# Nanobody variants against an LTD domain-containing protein

Target, an LTD domain-containing protein: MRIIAALINPEGHDYGLESVTLLNTTPDSLDLDDWAIVDKNKKRAYLSGSIGAGETLRITLSGKDVQLSNKGGIITLLDRKGLKVDGVSYTKKEASRSGWTMVF

Starting nanobody, numbered sequentially along the chain: QVQLVETGGGLVQPGGSLRLSCTASGFTFSNYIMTWYRQAPGKQRELVAVIGGNGDRANYTDSVRGRFTISRDNTKNMVYLQMNSLKPEDTAVYYCNVLDMNSWGQGTQVTVSS

Computed backbone of the complex, before any changes:
Amino acid sequence: MRIIAALINPEGHDYGLESVTLLNTTPDSLDLDDWAIVDKNKKRAYLSGSIGAGETLRITLSGKDVQLSNKGGIITLLDRKGLKVDGVSYTKKEASRSGWTMVF
Amino acid sequence: QVQLVETGGGLVQPGGSLRLSCTASGFTFSNYIMTWYRQAPGKQRELVAVIGGNGDRANYTDSVRGRFTISRDNTKNMVYLQMNSLKPEDTAVYYCNVLDMNSWGQGTQVTVSS
Repeated sequence: MRIIAALINPEGHDYGLESVTLLNTTPDSLDLDDWAIVDKNKKRAYLSGSIGAGETLRITLSGKDVQLSNKGGIITLLDRKGLKVDGVSYTKKEASRSGWTMVF
Repeated sequence: QVQLVETGGGLVQPGGSLRLSCTASGFTFSNYIMTWYRQAPGKQRELVAVIGGNGDRANYTDSVRGRFTISRDNTKNMVYLQMNSLKPEDTAVYYCNVLDMNSWGQGTQVTVSS
């Protein structure tokens, strides 16, 4: 599982909300129940559902838990046991462009 | 309405090269991450490459890293995949798409015969 993209500043984008896109790099379908996206402030957004082998999944963030800072930050993916599976960082400059989905 | 048309596939010998093209319309092209996927016979469709809206960042699946290059021309609404050092395992139908879009075109066949 990898974090491959994020919509950090959604203003002007058709999606309308912050999001994180995941890629299942494994040959197996994965159950995402109790997996979590974590922001730089260690707030957690818990995941659900499944992702097939080689598939991508866009996780929309409601803003209730995780908020992706426009001042720069980190995004961490935890498995159901709370272990870090992946992490990415972005700068304030990278986050300042509204409506732009960033690749990692 | 989003439309994506892939071209440039063909038959090539191992070690050869191909350049795939994708023409996009129906959306603000530069705002979206563009992708190439491929599907080999009997296998699931897999992500090959992604490129950010302004083209400054790209990423690749490990099996093609160093051999394939994704690029885009936002003035022409085009996405490209330069495929070098082709191997028989690269044989597949190749598709361009907007990241996480579930609308697929016909694709373009790439065949690498040993």

All structures and effects of substitutions here are computed predictions, not measurements.

## 1. Binder positions 58 and 100

Problem: Summarise the predicted consequence of threonine in place of Ala58 and leucine in place of Asp100.

Solution: Reduced binding is predicted, so the starting design remains the template. The variant has no reliable placement. Leucine cannot reproduce Asp100's hydrogen bonds to target Thr21 and Thr56, a plausible cause, though Thr58 may contribute.

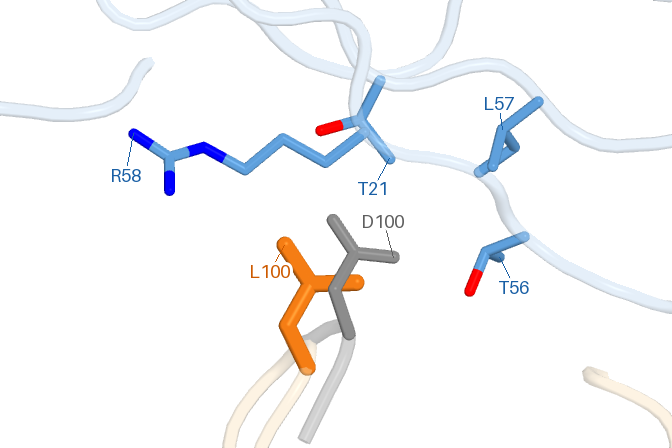
Leucine in place of Asp100 near target Thr21, Thr56 and Arg58, with the old side chain gray, the new orange and the target blue. Dashes in these pictures mark polar contacts in a single prediction; the text counts only contacts that most of the models share.

## 2. Binder positions 32 and 53

Problem: Asparagine in place of Tyr32, with leucine in place of Gly53, would impair recognition. True?

Solution: Not true; predicted recognition stays about steady, and the template stands. Asn32 gives up tyrosine's contacts with target His13, Asp14 and Tyr15, while Leu53 rests against target Trp100. Loss and gain may cancel.

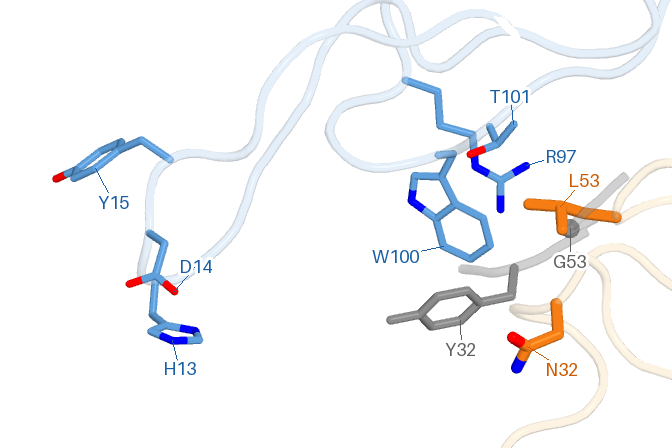
Asparagine at 32 and leucine at 53, with target His13, Asp14, Tyr15 and Trp100.

## 3. Binder positions 33 and 57

Problem: State how phenylalanine in place of Ile33 and isoleucine in place of Arg57 alter the interaction.

Solution: The predicted interaction is greatly diminished, and the template is retained. No dependable complex emerges. Phenylalanine may crowd target Thr101 and Val103, while isoleucine cannot form Arg57's salt bridge to target Glu94.

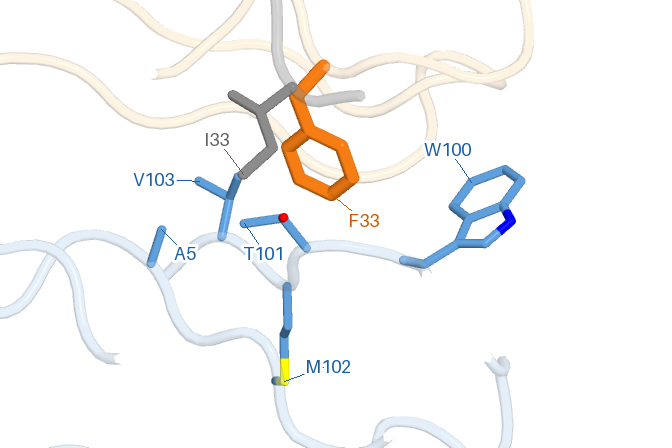
Phenylalanine in place of Ile33, near target Thr101 and Val103.

## 4. Binder positions 53 and 56

Problem: Consider proline in place of Gly53 and glutamate in place of Asp56. Is binding raised, lowered or preserved?

Solution: Raised, by prediction; this becomes the template. Proline lies against target Trp100, which glycine only grazed, and may stiffen CDR2. Position 56 makes no lasting contact either way, although its effect is not isolated. Binder Leu47 gains a backbone hydrogen bond with target Gly54, and binder Asp62 a salt bridge with target Arg2.

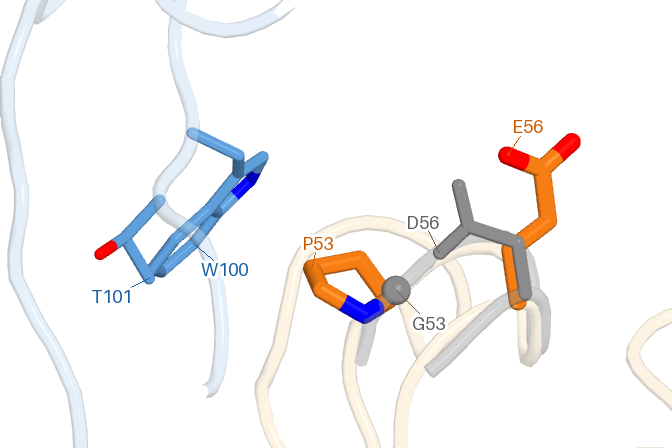
Proline at 53 and glutamate at 56, with target Trp100 and Thr101.

## 5. Binder position 33

Problem: Is proline in place of Ile33 deleterious?

Solution: No; it is predicted to be advantageous and joins the template. Proline keeps the contacts with target Thr101 and Val103, and binder Pro53 now reaches Thr101 too, though the Asp62 salt bridge goes. A more compact residue may let the loops settle closer.

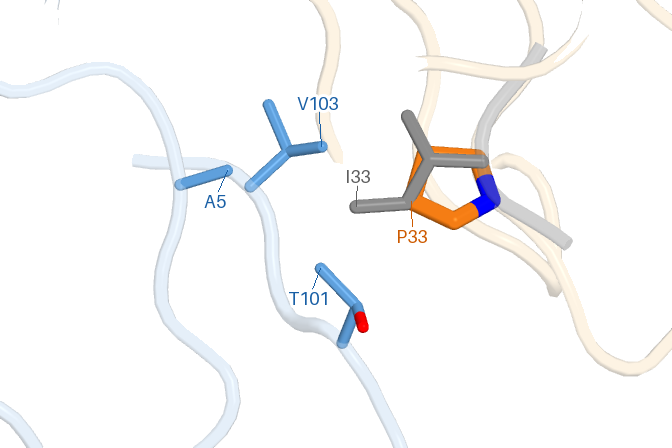
Proline in place of Ile33, beside target Thr101 and Val103.

## 6. Binder position 57

Problem: Rate lysine in place of Arg57.

Solution: Most likely neutral for predicted binding, so arginine stays. Lysine loses the salt bridge to target Glu94 but touches target Val103 and Phe104, suggesting that the long side chain matters more than that charge pair.

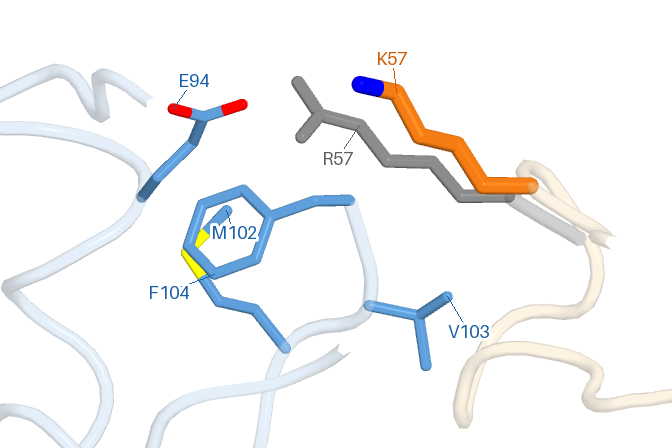
Lysine in place of Arg57, with target Glu94, Val103 and Phe104.

## 7. Binder positions 32 and 54

Problem: Summarise the consequence of isoleucine in place of Tyr32 and aspartate in place of Asn54.

Solution: Predicted binding is essentially unaltered, as is the template. Isoleucine drops the hydrogen bond to target Asp14, while aspartate still meets target Trp100. Tyrosine's bond appears dispensable here.

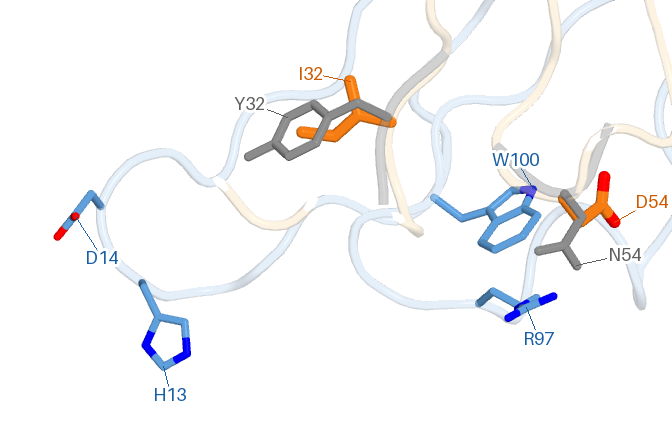
Isoleucine at 32 and aspartate at 54, with target Asp14 and Trp100.

## 8. Binder positions 33 and 52

Problem: Tryptophan in place of Pro33, with leucine in place of Gly52, would impair recognition. True?

Solution: True, predicted recognition is severely impaired, and neither is adopted. The binder finds no convincing position. Both substitutions add bulk near target Val103, so crowding by either is plausible.

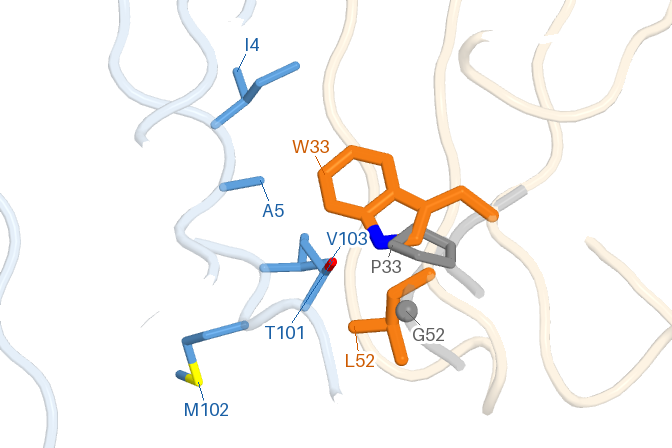
Tryptophan at 33 and leucine at 52, near target Thr101 and Val103.

## 9. Binder positions 33 and 54

Problem: State how alanine in place of both Pro33 and Asn54 alters the interaction.

Solution: The predicted interaction is enhanced, giving a new template. Ala33 touches target Thr101 but no longer Val103, Ala54 still meets target Trp100, and binder Arg57 loses its salt bridge. These contacts do not explain the gain; small side chains may simply fit more easily.

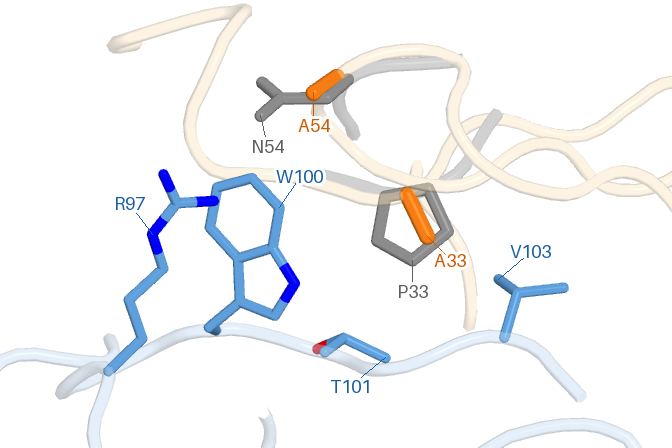
Alanines at 33 and 54, with target Trp100, Thr101 and Val103.

## 10. Binder positions 30 and 32

Problem: Consider threonine in place of Ser30 and arginine in place of Tyr32. Is binding raised, lowered or preserved?

Solution: Predicted binding rises, and both enter the template. Arginine replaces a hydrogen bond to negatively charged target Asp14 with a salt bridge, while position 30 still only brushes target Trp100. Binder Asn31 now lies against target Gly99 and Trp100 and bonds backbone to backbone with Thr101. Either substitution could encourage this seating of CDR1.

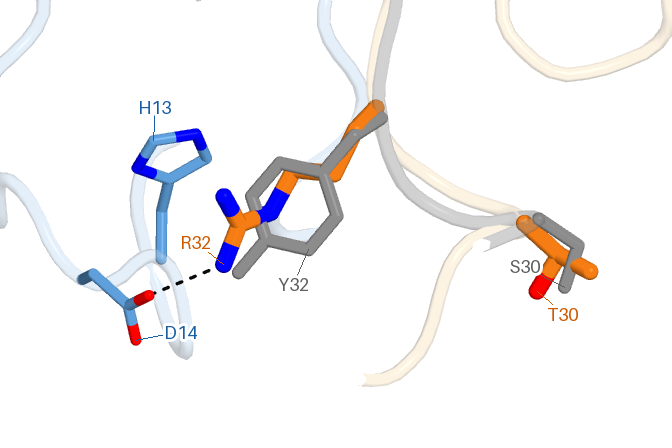
Threonine at 30 and arginine at 32, with target His13 and Asp14.

## 11. Binder positions 53 and 99

Problem: Is leucine in place of Pro53, with phenylalanine in place of Leu99, deleterious?

Solution: Yes, strongly so in the prediction; the template holds. Phe99 adds contacts with target Ala5 and Thr101, but binder residues 31, 33 and 53 all lose theirs with Thr101. The bulkier pair may displace CDR1.

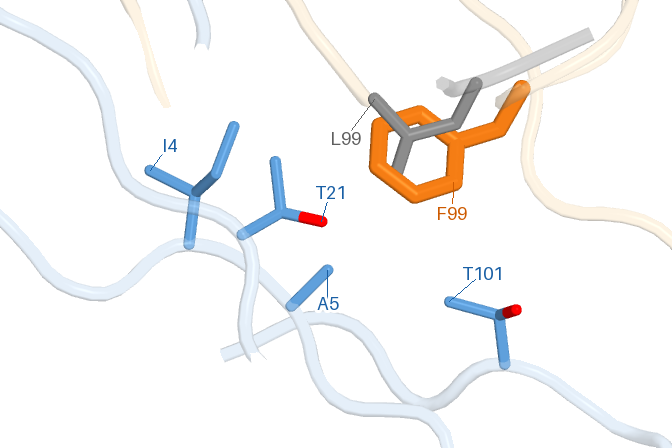
Phenylalanine in place of Leu99, near target Ala5, Thr21 and Thr101.

## 12. Binder positions 53 and 99

Problem: Rate arginine in place of Pro53 with asparagine in place of Leu99.

Solution: Very harmful to predicted binding, so both are discarded. No trustworthy arrangement is found. Polar groups replace nonpolar contacts with target Trp100, Thr101 and Thr21, and may be costly to bury.

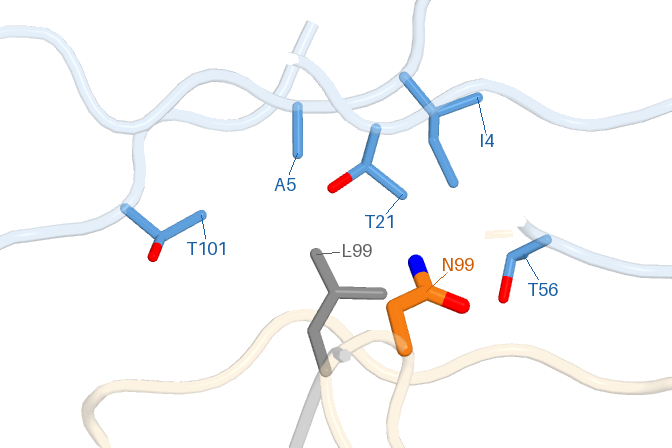
Asparagine in place of Leu99, near target Ile4 and Thr21.

## 13. Binder position 33

Problem: Summarise the consequence of isoleucine in place of Ala33.

Solution: Predicted binding is sharply reduced, so alanine stays. Isoleucine regains target Val103, but binder Asn31 loses its contact with target Gly99 and its backbone bond to Thr101. The original residue now seems too large for the closely seated CDR1.

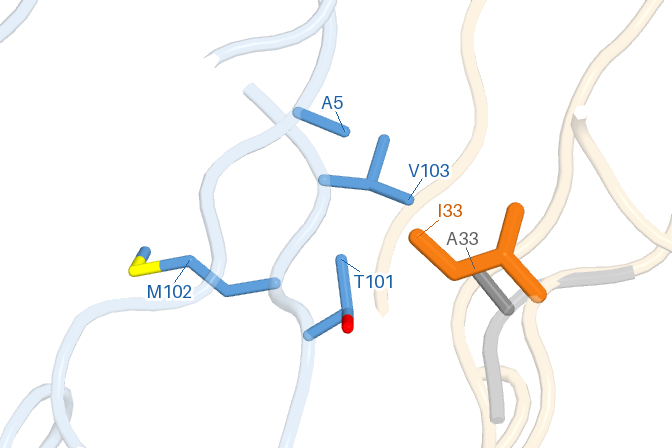
Isoleucine in place of Ala33, beside target Thr101 and Val103.

## 14. Binder positions 99 and 100

Problem: Valine in place of Leu99, with asparagine in place of Asp100, would impair recognition. True?

Solution: True, predicted recognition falls steeply, and the template is kept. Both still contact target Thr21, and they add target Thr101 and Tyr15, so local contacts explain little. Removing the negative charge beside target Arg58 may matter, as may binder Gln44's lost hydrogen bond to target Glu55.

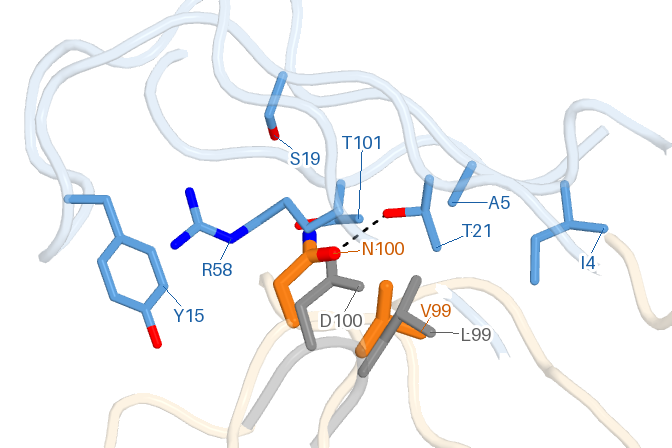
Valine at 99 and asparagine at 100, with target Tyr15, Thr21 and Arg58.

## 15. Binder positions 53 and 99

Problem: State how threonine in place of Pro53 and isoleucine in place of Leu99 alter the interaction.

Solution: The predicted interaction is much diminished, leaving the template unchanged. Thr53 hydrogen-bonds to the backbone of target Thr101 and Ile99 adds target Ile4, while binder Asn31 leaves target Gly99. Contacts hardly account for the drop; proline's rigidity or leucine's shape may be missed.

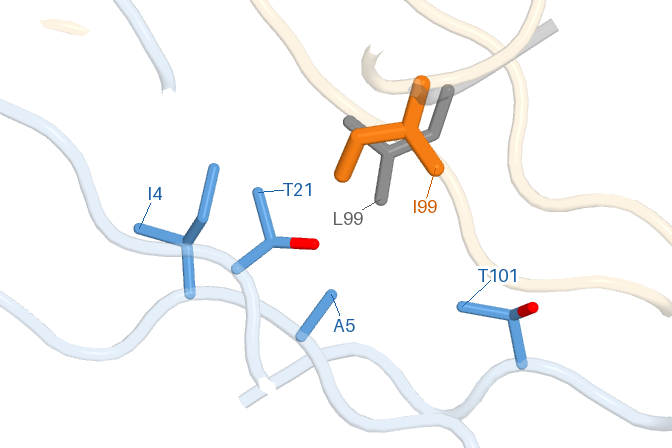
Isoleucine in place of Leu99, near target Ile4 and Thr21.

## 16. Binder positions 53 and 57

Problem: Consider leucine in place of Pro53 and isoleucine in place of Arg57. Is binding raised, lowered or preserved?

Solution: Predicted binding is lowered drastically, and neither is kept. The model yields no credible complex. The substitutions may disturb CDR2's fit along target Trp100, Thr101, Val103 and Phe104. Leu53 was tolerated in variant 2, but on a different template, so responsibility is unclear.

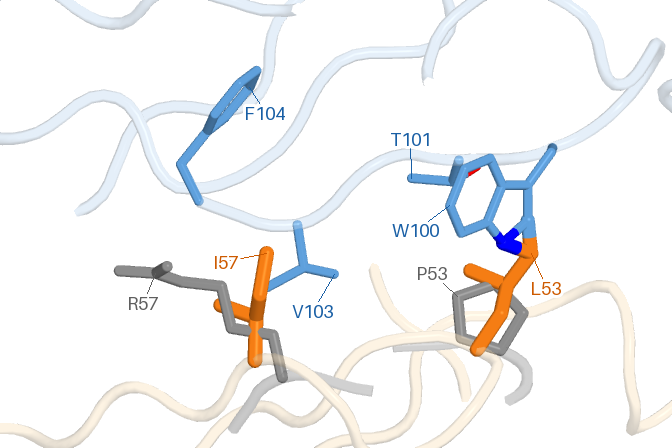
Leucine at 53 and isoleucine at 57, with target Trp100, Thr101, Val103 and Phe104.

## What this target wants

Variant 10 is the best design, with a confidently modelled interface and far better predicted binding than the start. It carries Thr30, Arg32, Ala33, Pro53, Ala54 and Glu56.

Final sequence: QVQLVETGGGLVQPGGSLRLSCTASGFTFTNRAMTWYRQAPGKQRELVAVIGPAGERANYTDSVRGRFTISRDNTKNMVYLQMNSLKPEDTAVYYCNVLDMNSWGQGTQVTVSS

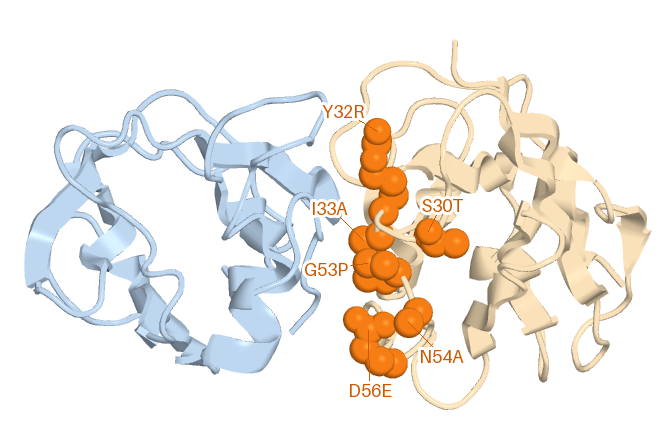
The final complex, with the target pale blue, the binder pale orange and side chains that differ from the start as orange spheres.

The predictions favor a close fit against the target loop from Gly99 to Phe104: a small residue at binder 33, proline at 53, alanine at 54, a long arginine or lysine at 57, and Asn31's backbone paired with target Thr101. They also favor a positive charge at binder 32 facing target Asp14, and keeping Leu99 and Asp100 against target Thr21, with the aspartate beside target Arg58. Framework residues Tyr37, Gln44, Glu46 and Leu47 complete the interface around target Gly54 to Thr56.

The predictions disfavor bulk at binder 33, the only loss traced to a single substitution. Variants replacing Pro53, Leu99 or Asp100, or placing isoleucine at 57, also fare worse, though always with a second change. Extra contacts are no guarantee of better predicted binding, especially when CDR1 loses its hold.